# Mutating an antibody against a Bacteroides faecis DUF4099 protein

The target is a DUF4099 domain-containing protein from Bacteroides faecis: MNTVRFELIELPYPTLARFGLTQEMIEDLPMRVLDEICDGRHSPVLPVRVRDEKGELIESRSRFALVRRDDGRPDVVFYPVLESSPLERYV

The starting antibody Fv, numbered sequentially along each chain, is: VH: QVQLVETGGGLVQPGGSLRLSCEASEITISKSLMTWVRQAPGKGLEWVSLIFRNGMTLLSDSLKGRFTVSRDNSKNTMNLEMNSLRAGDTAVYYCARPQSSKPSYIGVWGQGTTVTVSS VL: AIQLTQSPSSLSASVGDRVTITCQATHDIGGYLNWYQQKPGKAPKLLIYDASKLHTGVPSRFSGSGFGTTFTFTISSLQPEDIATYFCHQALSLDSIFGPGTKVEIK

Here is the predicted structure of the unmutated complex.
Amino acid sequence: MNTVRFELIELPYPTLARFGLTQEMIEDLPMRVLDEICDGRHSPVLPVRVRDEKGELIESRSRFALVRRDDGRPDVVFYPVLESSPLERYV
Amino acid sequence: QVQLVETGGGLVQPGGSLRLSCEASEITISKSLMTWVRQAPGKGLEWVSLIFRNGMTLLSDSLKGRFTVSRDNSKNTMNLEMNSLRAGDTAVYYCARPQSSKPSYIGVWGQGTTVTVSS
Amino acid sequence: AIQLTQSPSSLSASVGDRVTITCQATHDIGGYLNWYQQKPGKAPKLLIYDASKLHTGVPSRFSGSGFGTTFTFTISSLQPEDIATYFCHQALSLDSIFGPGTKVEIK
């Protein structure tokens, strides 16, 4: 059994928070959006903070989706909005 | 008795700039989801922007690059900076507080401030 | 993106008439649809949330129903103070989509 479904309590909040997606911001999302994210579907476009090649925080826009690591732990993949997207998209 | 009061509207020429402010009472803006919504004369409501409690913002795609939303926590105000204004930006601008997650409705609206862009 | 339409775009009715307005969504939005009243020169006022729930202080002559893509707003007995534009609002997405509105007038 391999499922993309996730429970809200298991979301990787520390990882999300490094990109500016704090737990309180996630909790502000509409319930239908949260259900879709927990089903492994893409988030809506959200504002994120990423580091550029010089290490400076810049604001960008991105969707994300939850995935499972090999050991079953939740992780995050970011899908940046095309125009002028920063290069660094991961922790 | 939450109240939102918008200021800063006025007459401006195309290409000009304006800064709108929304002052809140009985709530702390930095602990609230806040939004700007506008209404052109005789038209419907159009979402402009959202500011999250953590300070991050979203703007309508049609307005990105021209408008900026921000917050001044010391004055308990939300601001909308509008640049490169066009005739199509003529509208009443409302600040509003949507409820978070559930139920998702806009329960508190300001009285609005009018922006007129004309040559 | 989710779009909303409303019908009719305007209507005239007599005091005491039953008035019905329809909102259609391009995508299934479940029950996440709200109705607002906007009187001339005033800010919008919430009437109905979650398709059918009356907001505090809203007269019982106002009602809403629907689920999925089709929603109905009803005034059971139109009153003179109900002259306004009524619009639906889907709150499923962060960018708050509004219907185009329905103007209600008294004959």
């Amino acid at each position: 059994m391999n499922t993309v479904r996730f429970e809200l309590i298991e979301l990787p909040y520390p990882t999300l928070a490094r990109f500016g997606l704090t737990q309180e911001m996630i909790e502000d999302l509409p319930m239908r959006v949260l259900d879709e994210i927990c089903d492994g579907r893409h988030s809506p476009v959200l504002p994120v903070r990423v580091r550029d090649e010089k290490g400076e925080l810049i604001e960008s826009r991105s969707r994300f989706a939850l995935v499972r690591r090999d050991d079953g732990r939740p992780d995050v993949v970011f899908y940046p909005v095309l125009e002028s997207s920063p290069l660094e998209r991961y922790v | 008795q939450v109240q939102l009061v918008e200021t800063g509207g006025g007459l401006v020429q195309p290409g000009g700039s304006l800064r709108l402010s929304c002052e809140a009472s009985e709530i702390t803006i930095s602990k609230s989801l806040m939004t700007w919504v506008r209404q052109a004369p005789g038209k419907g409501l159009e979402w402009v922007s959202l500011i999250f409690r953590n300070g991050m913002t979203l703007l309508s795609d049609s307005l990105k690059g021209r408008f900026t939303v921000s917050r001044d926590n010391s004055k308990n105000t939300m601001n909308l900076e509008m640049n490169s204004l066009r005739a199509g930006d003529t509208a009443v601008y409302y600040c509003a507080r949507p409820q978070s997650s559930k139920p998702s409705y806009i329960g508190v609206w300001g009285q609005g401030t009018t922006v007129t862009v004309s040559s | 993106a989710i779009q909303l339409t409303q019908s009719p775009s305007s209507l005239s009715a007599s005091v005491g008439d039953r008035v019905t307005i329809t909102c259609q969504a391009t995508h299934d939005i479940g029950g996440y649809l709200n109705w607002y009243q906007q009187k001339p020169g005033k800010a919008p006022k919430l009437l109905i949330y979650d398709a059918s729930k009356l907001h505090t202080g809203v007269p019982s002559r106002f009602s809403g129903s629907g689920f999925g893509t089709t929603f109905t707003f009803t005034i059971s007995s139109l009153q003179p103070e109900d002259i306004a534009t009524y619009f639906c609002h889907q709150a499923l997405s962060l960018d708050s989509i509004f219907g185009p509105g329905t103007k209600v007038e008294i004959k």

All structures and binding effects described here are predictions, and none has been measured.

## Design 1

In silico, the affinity of heavy Phe52Met/Thr57Met falls far below that of the starting design. Heavy Phe52, in CDR-H2, rests against target Met25 and Pro47, while heavy Thr57 only grazes that proline. The variant has no reliable pose. Losing a flat ring from a nonpolar patch is a plausible cause, though neither mutation is tested alone.

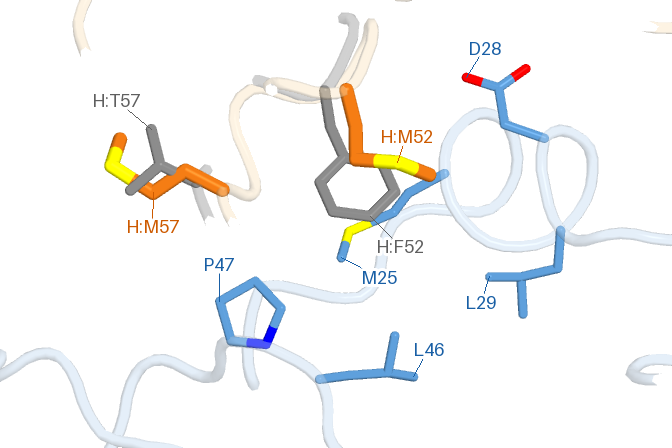
Heavy Phe52Met/Thr57Met is overlaid on the earlier pose near target Met25 and Pro47, with old side chains gray, new ones orange and target residues blue. The close-ups each come from a single predicted structure, whose polar contacts are dashed; a bond that most other predictions lack is treated as absent in the text.

## Design 2

On this prediction, heavy Asn54His/Met56Asp would make binding much weaker. Heavy Asn54 hydrogen-bonds to target Thr22 and the Gly20 backbone, and heavy Met56 lies against target Gly20, Pro47, Val48 and Arg49. The variant cannot be placed with confidence. Histidine may miss those bonds, and aspartate is costly to bury.

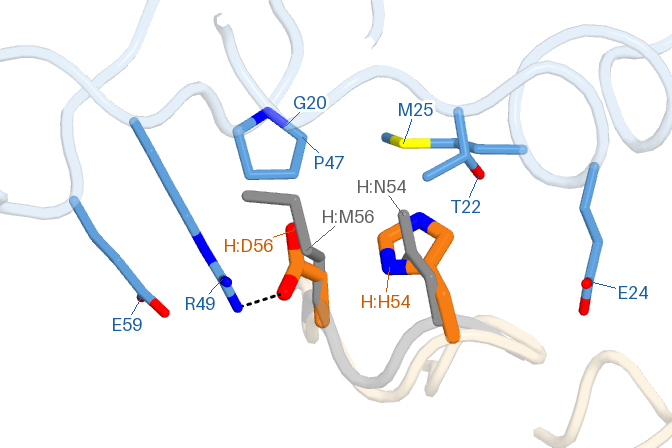
Heavy Asn54His/Met56Asp is shown with target Gly20, Thr22, Pro47 and Arg49.

## Design 3

The predicted binding outcome for light Ile29Pro/Leu92Phe is a wash, so the starting design stays. Light residue 29 skims target Arg32 in either form. Light Phe92 keeps leucine's contact with that arginine and also reaches target Glu36, without evident benefit.

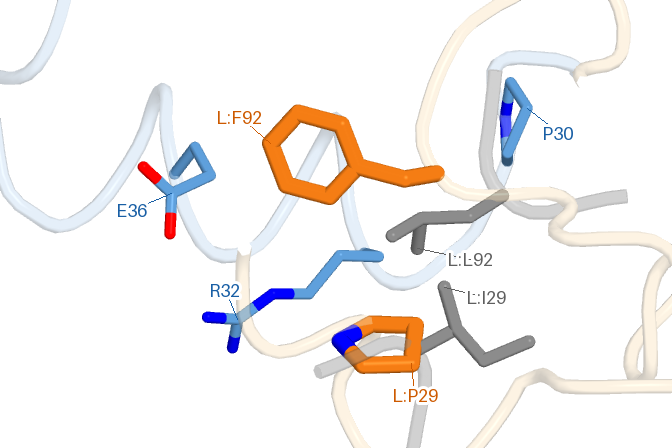
Light Ile29Pro/Leu92Phe is shown with target Pro30, Arg32 and Glu36.

## Design 4

Against the starting design, heavy Met56Gln with light Leu94Phe likely loses on binding. Heavy Gln56 gains a hydrogen bond to the target Pro47 backbone but brings a polar amide into largely nonpolar surroundings. Light Phe94 keeps target Leu29 while trading Pro30 for Leu46. Either change could outweigh the new bond.

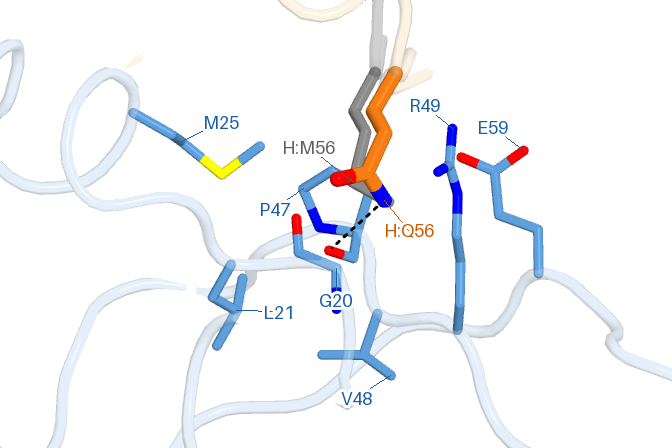
Heavy Met56Gln is shown with target Gly20, Met25, Pro47 and Arg49.

## Design 5

For heavy Asn54Gly/Met56Lys, computed affinity declines steeply. No dependable pose emerges, but glycine removes the amide that bonds to target Gly20 and Thr22, and lysine would bring a positive charge near target Arg49.

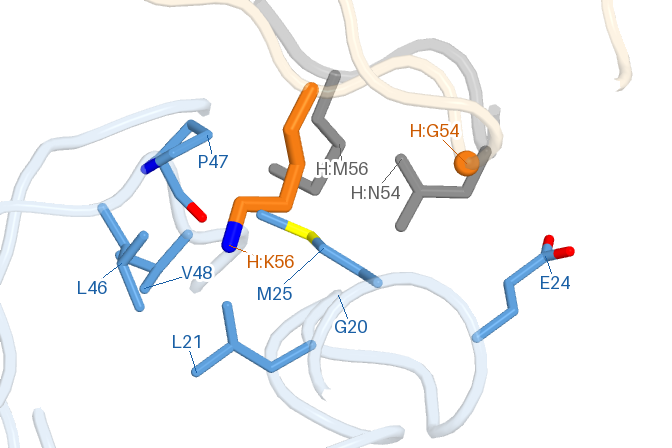
Heavy Asn54Gly/Met56Lys is overlaid on the earlier pose near target Gly20, Met25 and Pro47.

## Design 6

Heavy Phe52Tyr/Ser100Met is predicted to make binding far weaker. The new pose is uncertain. Tyrosine may push a hydroxyl into the patch formed by target Met25 and Pro47, while methionine may crowd target Asp28, which the small heavy Ser100 touches.

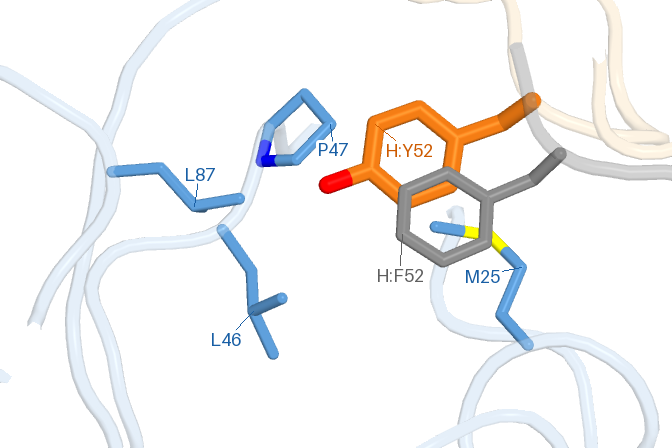
Heavy Phe52Tyr is shown with target Met25, Leu46 and Pro47.

## Design 7

The modelled binding outcome for heavy Met56Trp with light Ile29Glu is a large loss. There is no trustworthy pose to inspect. Light residue 29 is peripheral, so the likelier problem is rigid tryptophan failing to fit where methionine bends between target Gly20 and Pro47.

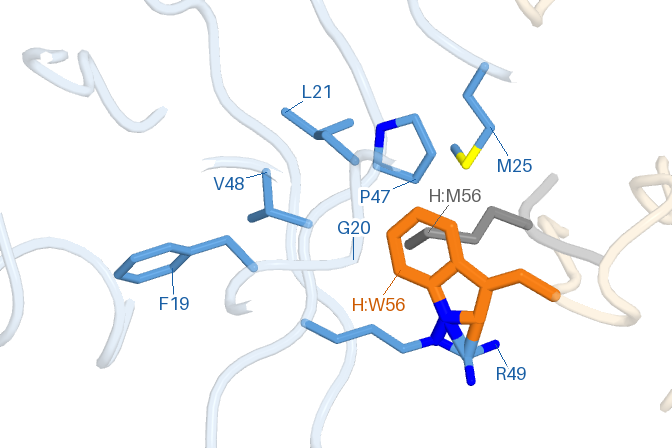
Heavy Met56Trp is shown with target Gly20, Pro47, Val48 and Arg49.

## Design 8

Against the starting design, heavy Pro98Val with light Asp95Glu likely wins on binding, and both mutations carry forward. Neither position holds a steady target contact before or after, but heavy Ser101 gains a hydrogen bond to the target Glu27 backbone. Replacing proline may let CDR-H3 settle differently, although the light mutation could also contribute.

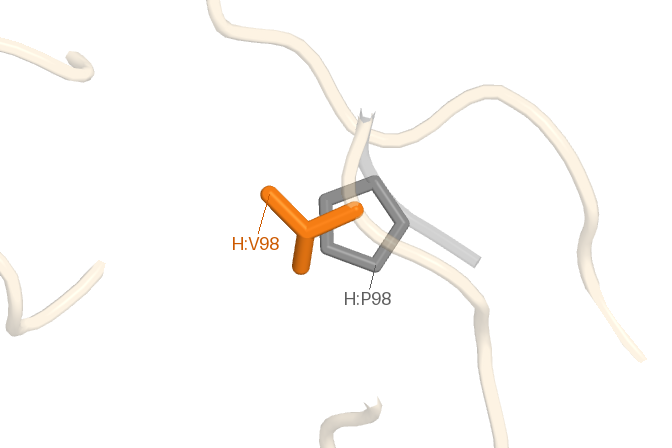
Heavy Pro98Val is shown, with no target residue close enough to draw.

## Design 9

In silico, heavy Lys102Leu/Ser104Met drops sharply in affinity relative to the best design so far, design 8. Heavy Leu102 touches target Met31 as lysine does, and heavy Met104 presses against target Pro30, which serine hardly reaches. These contacts do not explain the loss.

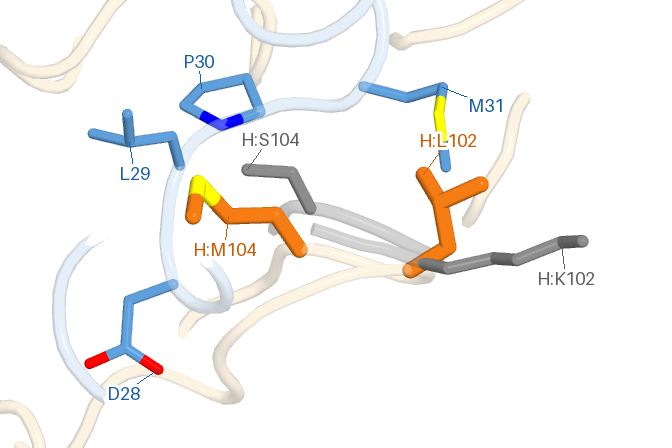
Heavy Lys102Leu/Ser104Met is shown with target Pro30 and Met31.

## Design 10

On this prediction, heavy Ser101Leu/Lys102Met would weaken binding greatly. The variant finds no convincing pose. Leucine cannot make serine's side-chain bond to target Glu27, and methionine removes the charge beside target Met31. Together with design 9, this suggests that the CDR-H3 tip prefers polar residues.

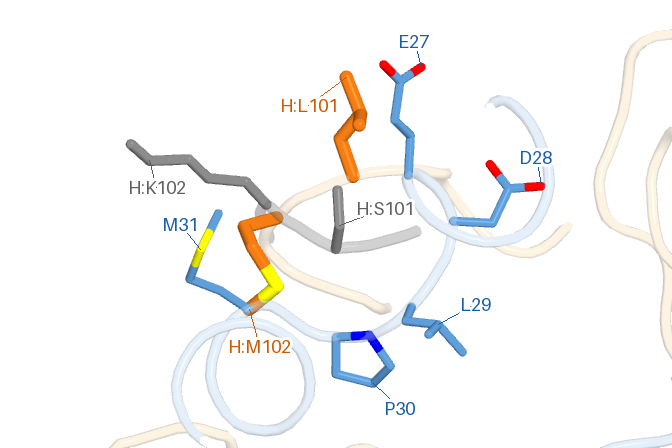
Heavy Ser101Leu/Lys102Met is shown with target Glu27, Asp28 and Met31.

## Design 11

The computed binding outcome for heavy Phe52Ile/Asn54Asp, compared with design 8, is a severe loss. The pose is again unreliable. Branched isoleucine may cover target Met25 and Pro47 poorly, and aspartate lacks the amide hydrogen that asparagine can donate to the target Gly20 backbone.

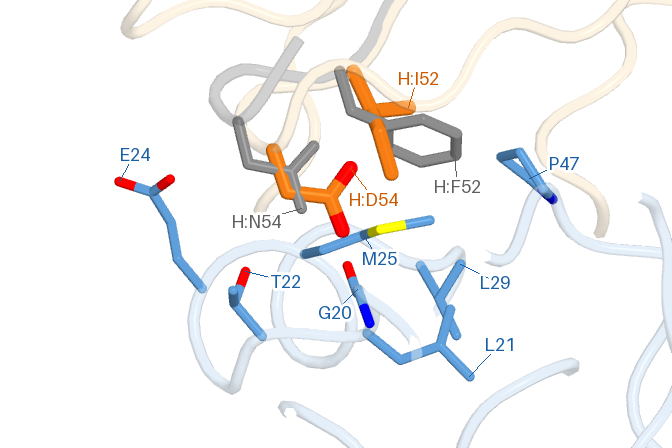
Heavy Phe52Ile/Asn54Asp is overlaid on the earlier pose near target Gly20, Thr22, Met25 and Pro47.

## Design 12

Against the best design so far, heavy Thr57Ser with light Ala91Leu likely wins on binding, and both are kept. Heavy Ser57 gives up threonine's hydrogen bond to target Glu59, and light residue 91 still only brushes target Pro30. Nearby, heavy Arg53 gains packing against target Asp28, and heavy Met56 shifts from target Met25 to Gly20. The benefit may therefore be indirect.

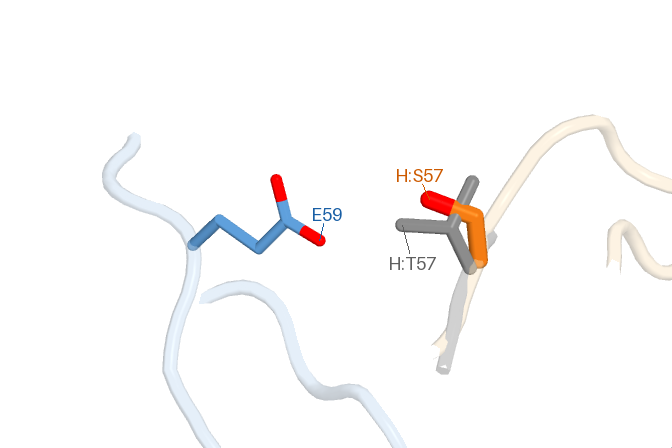
Heavy Thr57Ser is shown with target Glu59.

## Design 13

For light Gly30Ala/Leu94Gly, modelled affinity declines relative to design 12. Light Leu94 at this stage covers target Leu29, Pro30, Pro44 and Leu46, and glycine leaves that nonpolar patch bare, which probably explains the decline. Light Ala30 makes no lasting contact, and heavy Asn54 loses its bond to target Thr22.

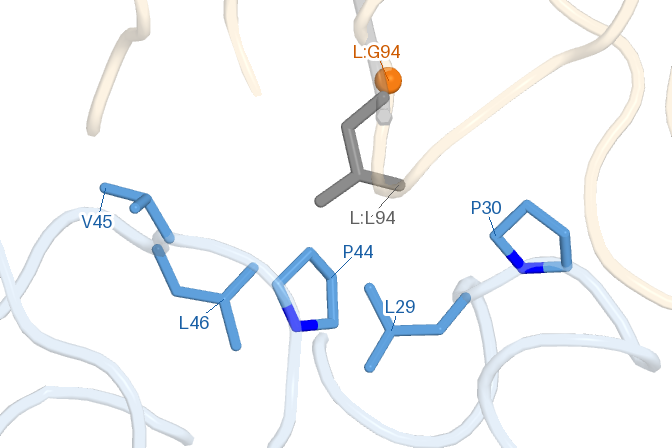
Light Leu94Gly is shown with target Leu29, Pro30, Pro44 and Leu46.

## Design 14

Heavy Ser57Lys/Leu58Trp is expected to make binding much weaker. Heavy residue 57 remains at the margin. Heavy Trp58 keeps leucine's contacts with target Leu46 and Pro47 and adds Val45 and Arg61, but light Leu94 loses target Pro30. The large ring may disturb neighbouring packing.

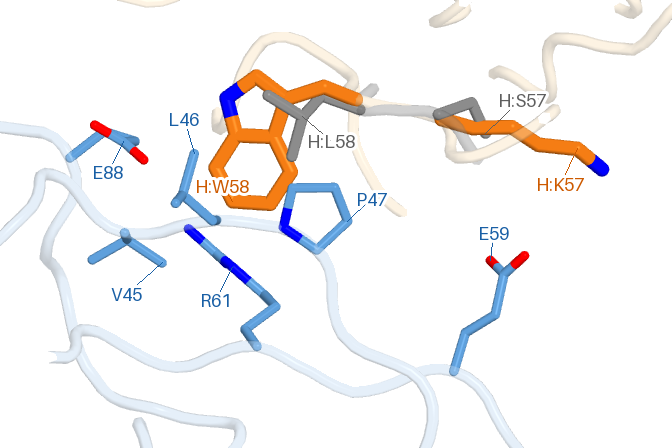
Heavy Ser57Lys/Leu58Trp is shown with target Leu46, Pro47, Glu59 and Arg61.

## Design 15

The predicted binding outcome for heavy Ser101Lys with light Asp28Glu is a wash, so design 12 stays. Where serine sits loosely, heavy Lys101 touches target Met31 and Leu34 and forms a main-chain hydrogen bond with the former. Light Glu28 adds a salt bridge to target Arg32. The cost of ordering and desolvating these long, charged side chains may cancel the gains.

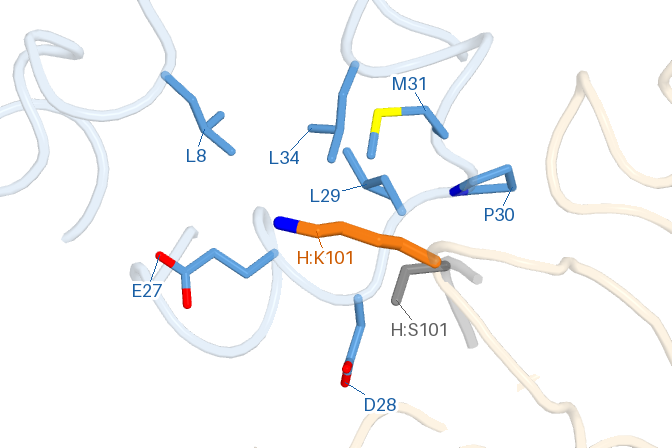
Heavy Ser101Lys is shown with target Glu27, Met31 and Leu34.

## Design 16

Against design 12, heavy Pro103Ser with light Leu94Met likely wins on binding and becomes the best design so far. Heavy residue 103 has no steady contact in either form. Light Met94 keeps target Leu29 and Pro30 but releases Pro44 and Leu46.

Elsewhere, light Tyr32 gains a hydrogen bond to the target Arg32 backbone. Heavy Leu33 now meets target Asp28, and heavy Ser100 moves its hydrogen bond to that aspartate's backbone. The loops may be seating better, though neither mutation can take sole credit.

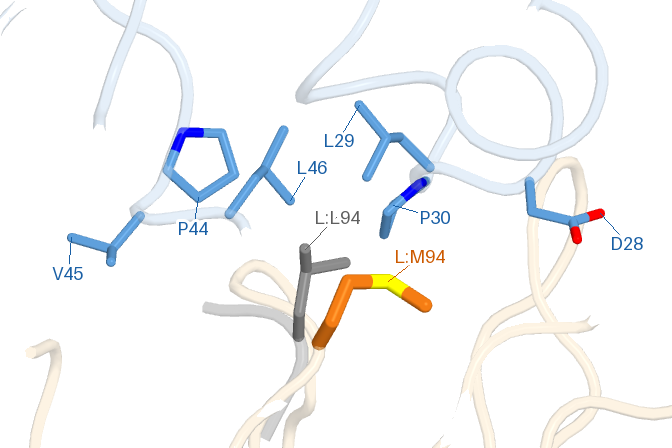
Light Leu94Met is shown with target Leu29, Pro30, Pro44 and Leu46.

## Design 17

In silico, heavy Arg53Leu with light Ile29Met has far lower affinity than design 16. Heavy Leu53 touches target Glu24, Met25 and Asp28 but cannot replace arginine's salt bridge to the aspartate. Hydrogen bonds from heavy Asn54 and Ser101 also disappear, while light residue 29 stays peripheral. This acidic patch appears to need a positive partner.

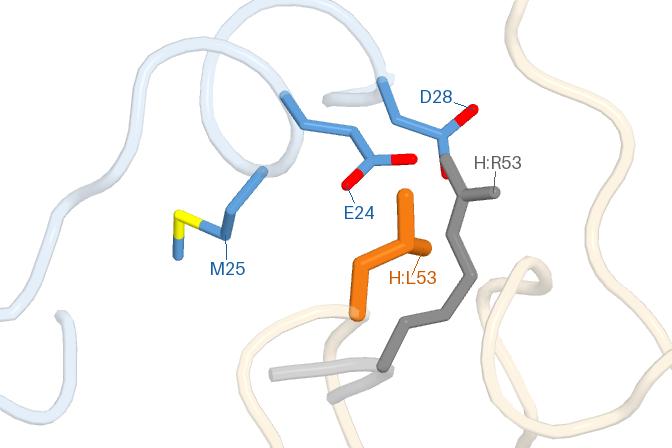
Heavy Arg53Leu is shown with target Glu24, Met25 and Asp28.

## Design 18

On this prediction, heavy Lys102Ser/Ser104Thr would leave binding about the same, and the pair is not kept. Heavy residue 102 still grazes target Met31, and heavy Thr104 rests on target Pro30 as serine does. Small polar residues seem tolerated here, even though heavy Ser101 loses its bond to target Glu27.

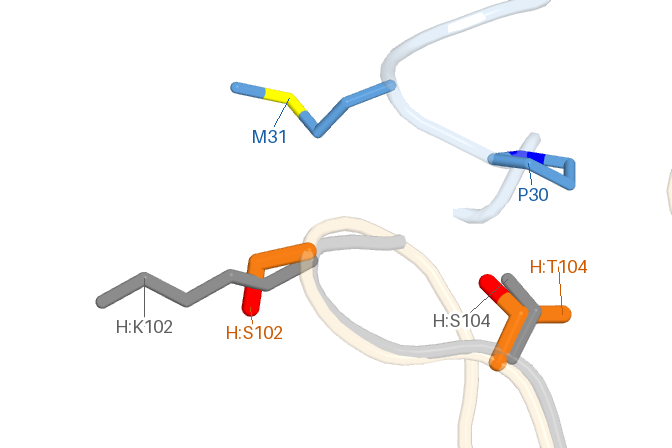
Heavy Lys102Ser/Ser104Thr is shown with target Pro30 and Met31.

## What the predictions favor

The overall best is design 16, with far better predicted binding than the start. It carries heavy Thr57Ser/Pro98Val/Pro103Ser and light Ala91Leu/Leu94Met/Asp95Glu.

Its sequence is: VH: QVQLVETGGGLVQPGGSLRLSCEASEITISKSLMTWVRQAPGKGLEWVSLIFRNGMSLLSDSLKGRFTVSRDNSKNTMNLEMNSLRAGDTAVYYCARVQSSKSSYIGVWGQGTTVTVSS VL: AIQLTQSPSSLSASVGDRVTITCQATHDIGGYLNWYQQKPGKAPKLLIYDASKLHTGVPSRFSGSGFGTTFTFTISSLQPEDIATYFCHQLLSMESIFGPGTKVEIK

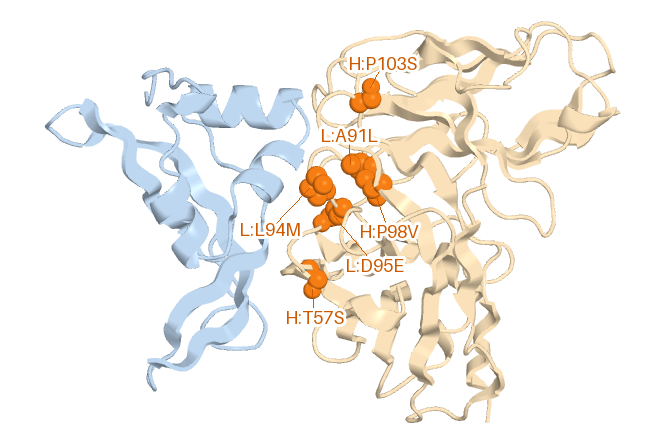
The final complex is shown with the target pale blue, the binder pale orange and the mutated side chains as orange spheres.

Because the mutations come in pairs, preferences at single positions are inferences. The predictions favor heavy Phe52, Met56 and Leu58 as nonpolar cover for the surface around target Pro47. Beside them, they favor a positive charge at heavy 53 for target Asp28, and a neutral amide at heavy 54 for target Gly20 and Thr22.

On the light chain, methionine or leucine at 94 suits target Leu29 and Pro30, while light Asp28, Tyr32 and Leu92 surround target Arg32. In CDR-H3, polar residues are favored, with heavy Ser100 and Ser101 bonding to the target backbone. Two of the three improvements also replace a proline in this loop that makes no steady contact itself.

The predictions argue against replacing heavy Phe52, Arg53 or Asn54, putting a polar or charged residue at heavy 56, or putting tryptophan at heavy 56 or 58. They also disfavor a hydrophobic CDR-H3 tip and glycine or phenylalanine at light 94.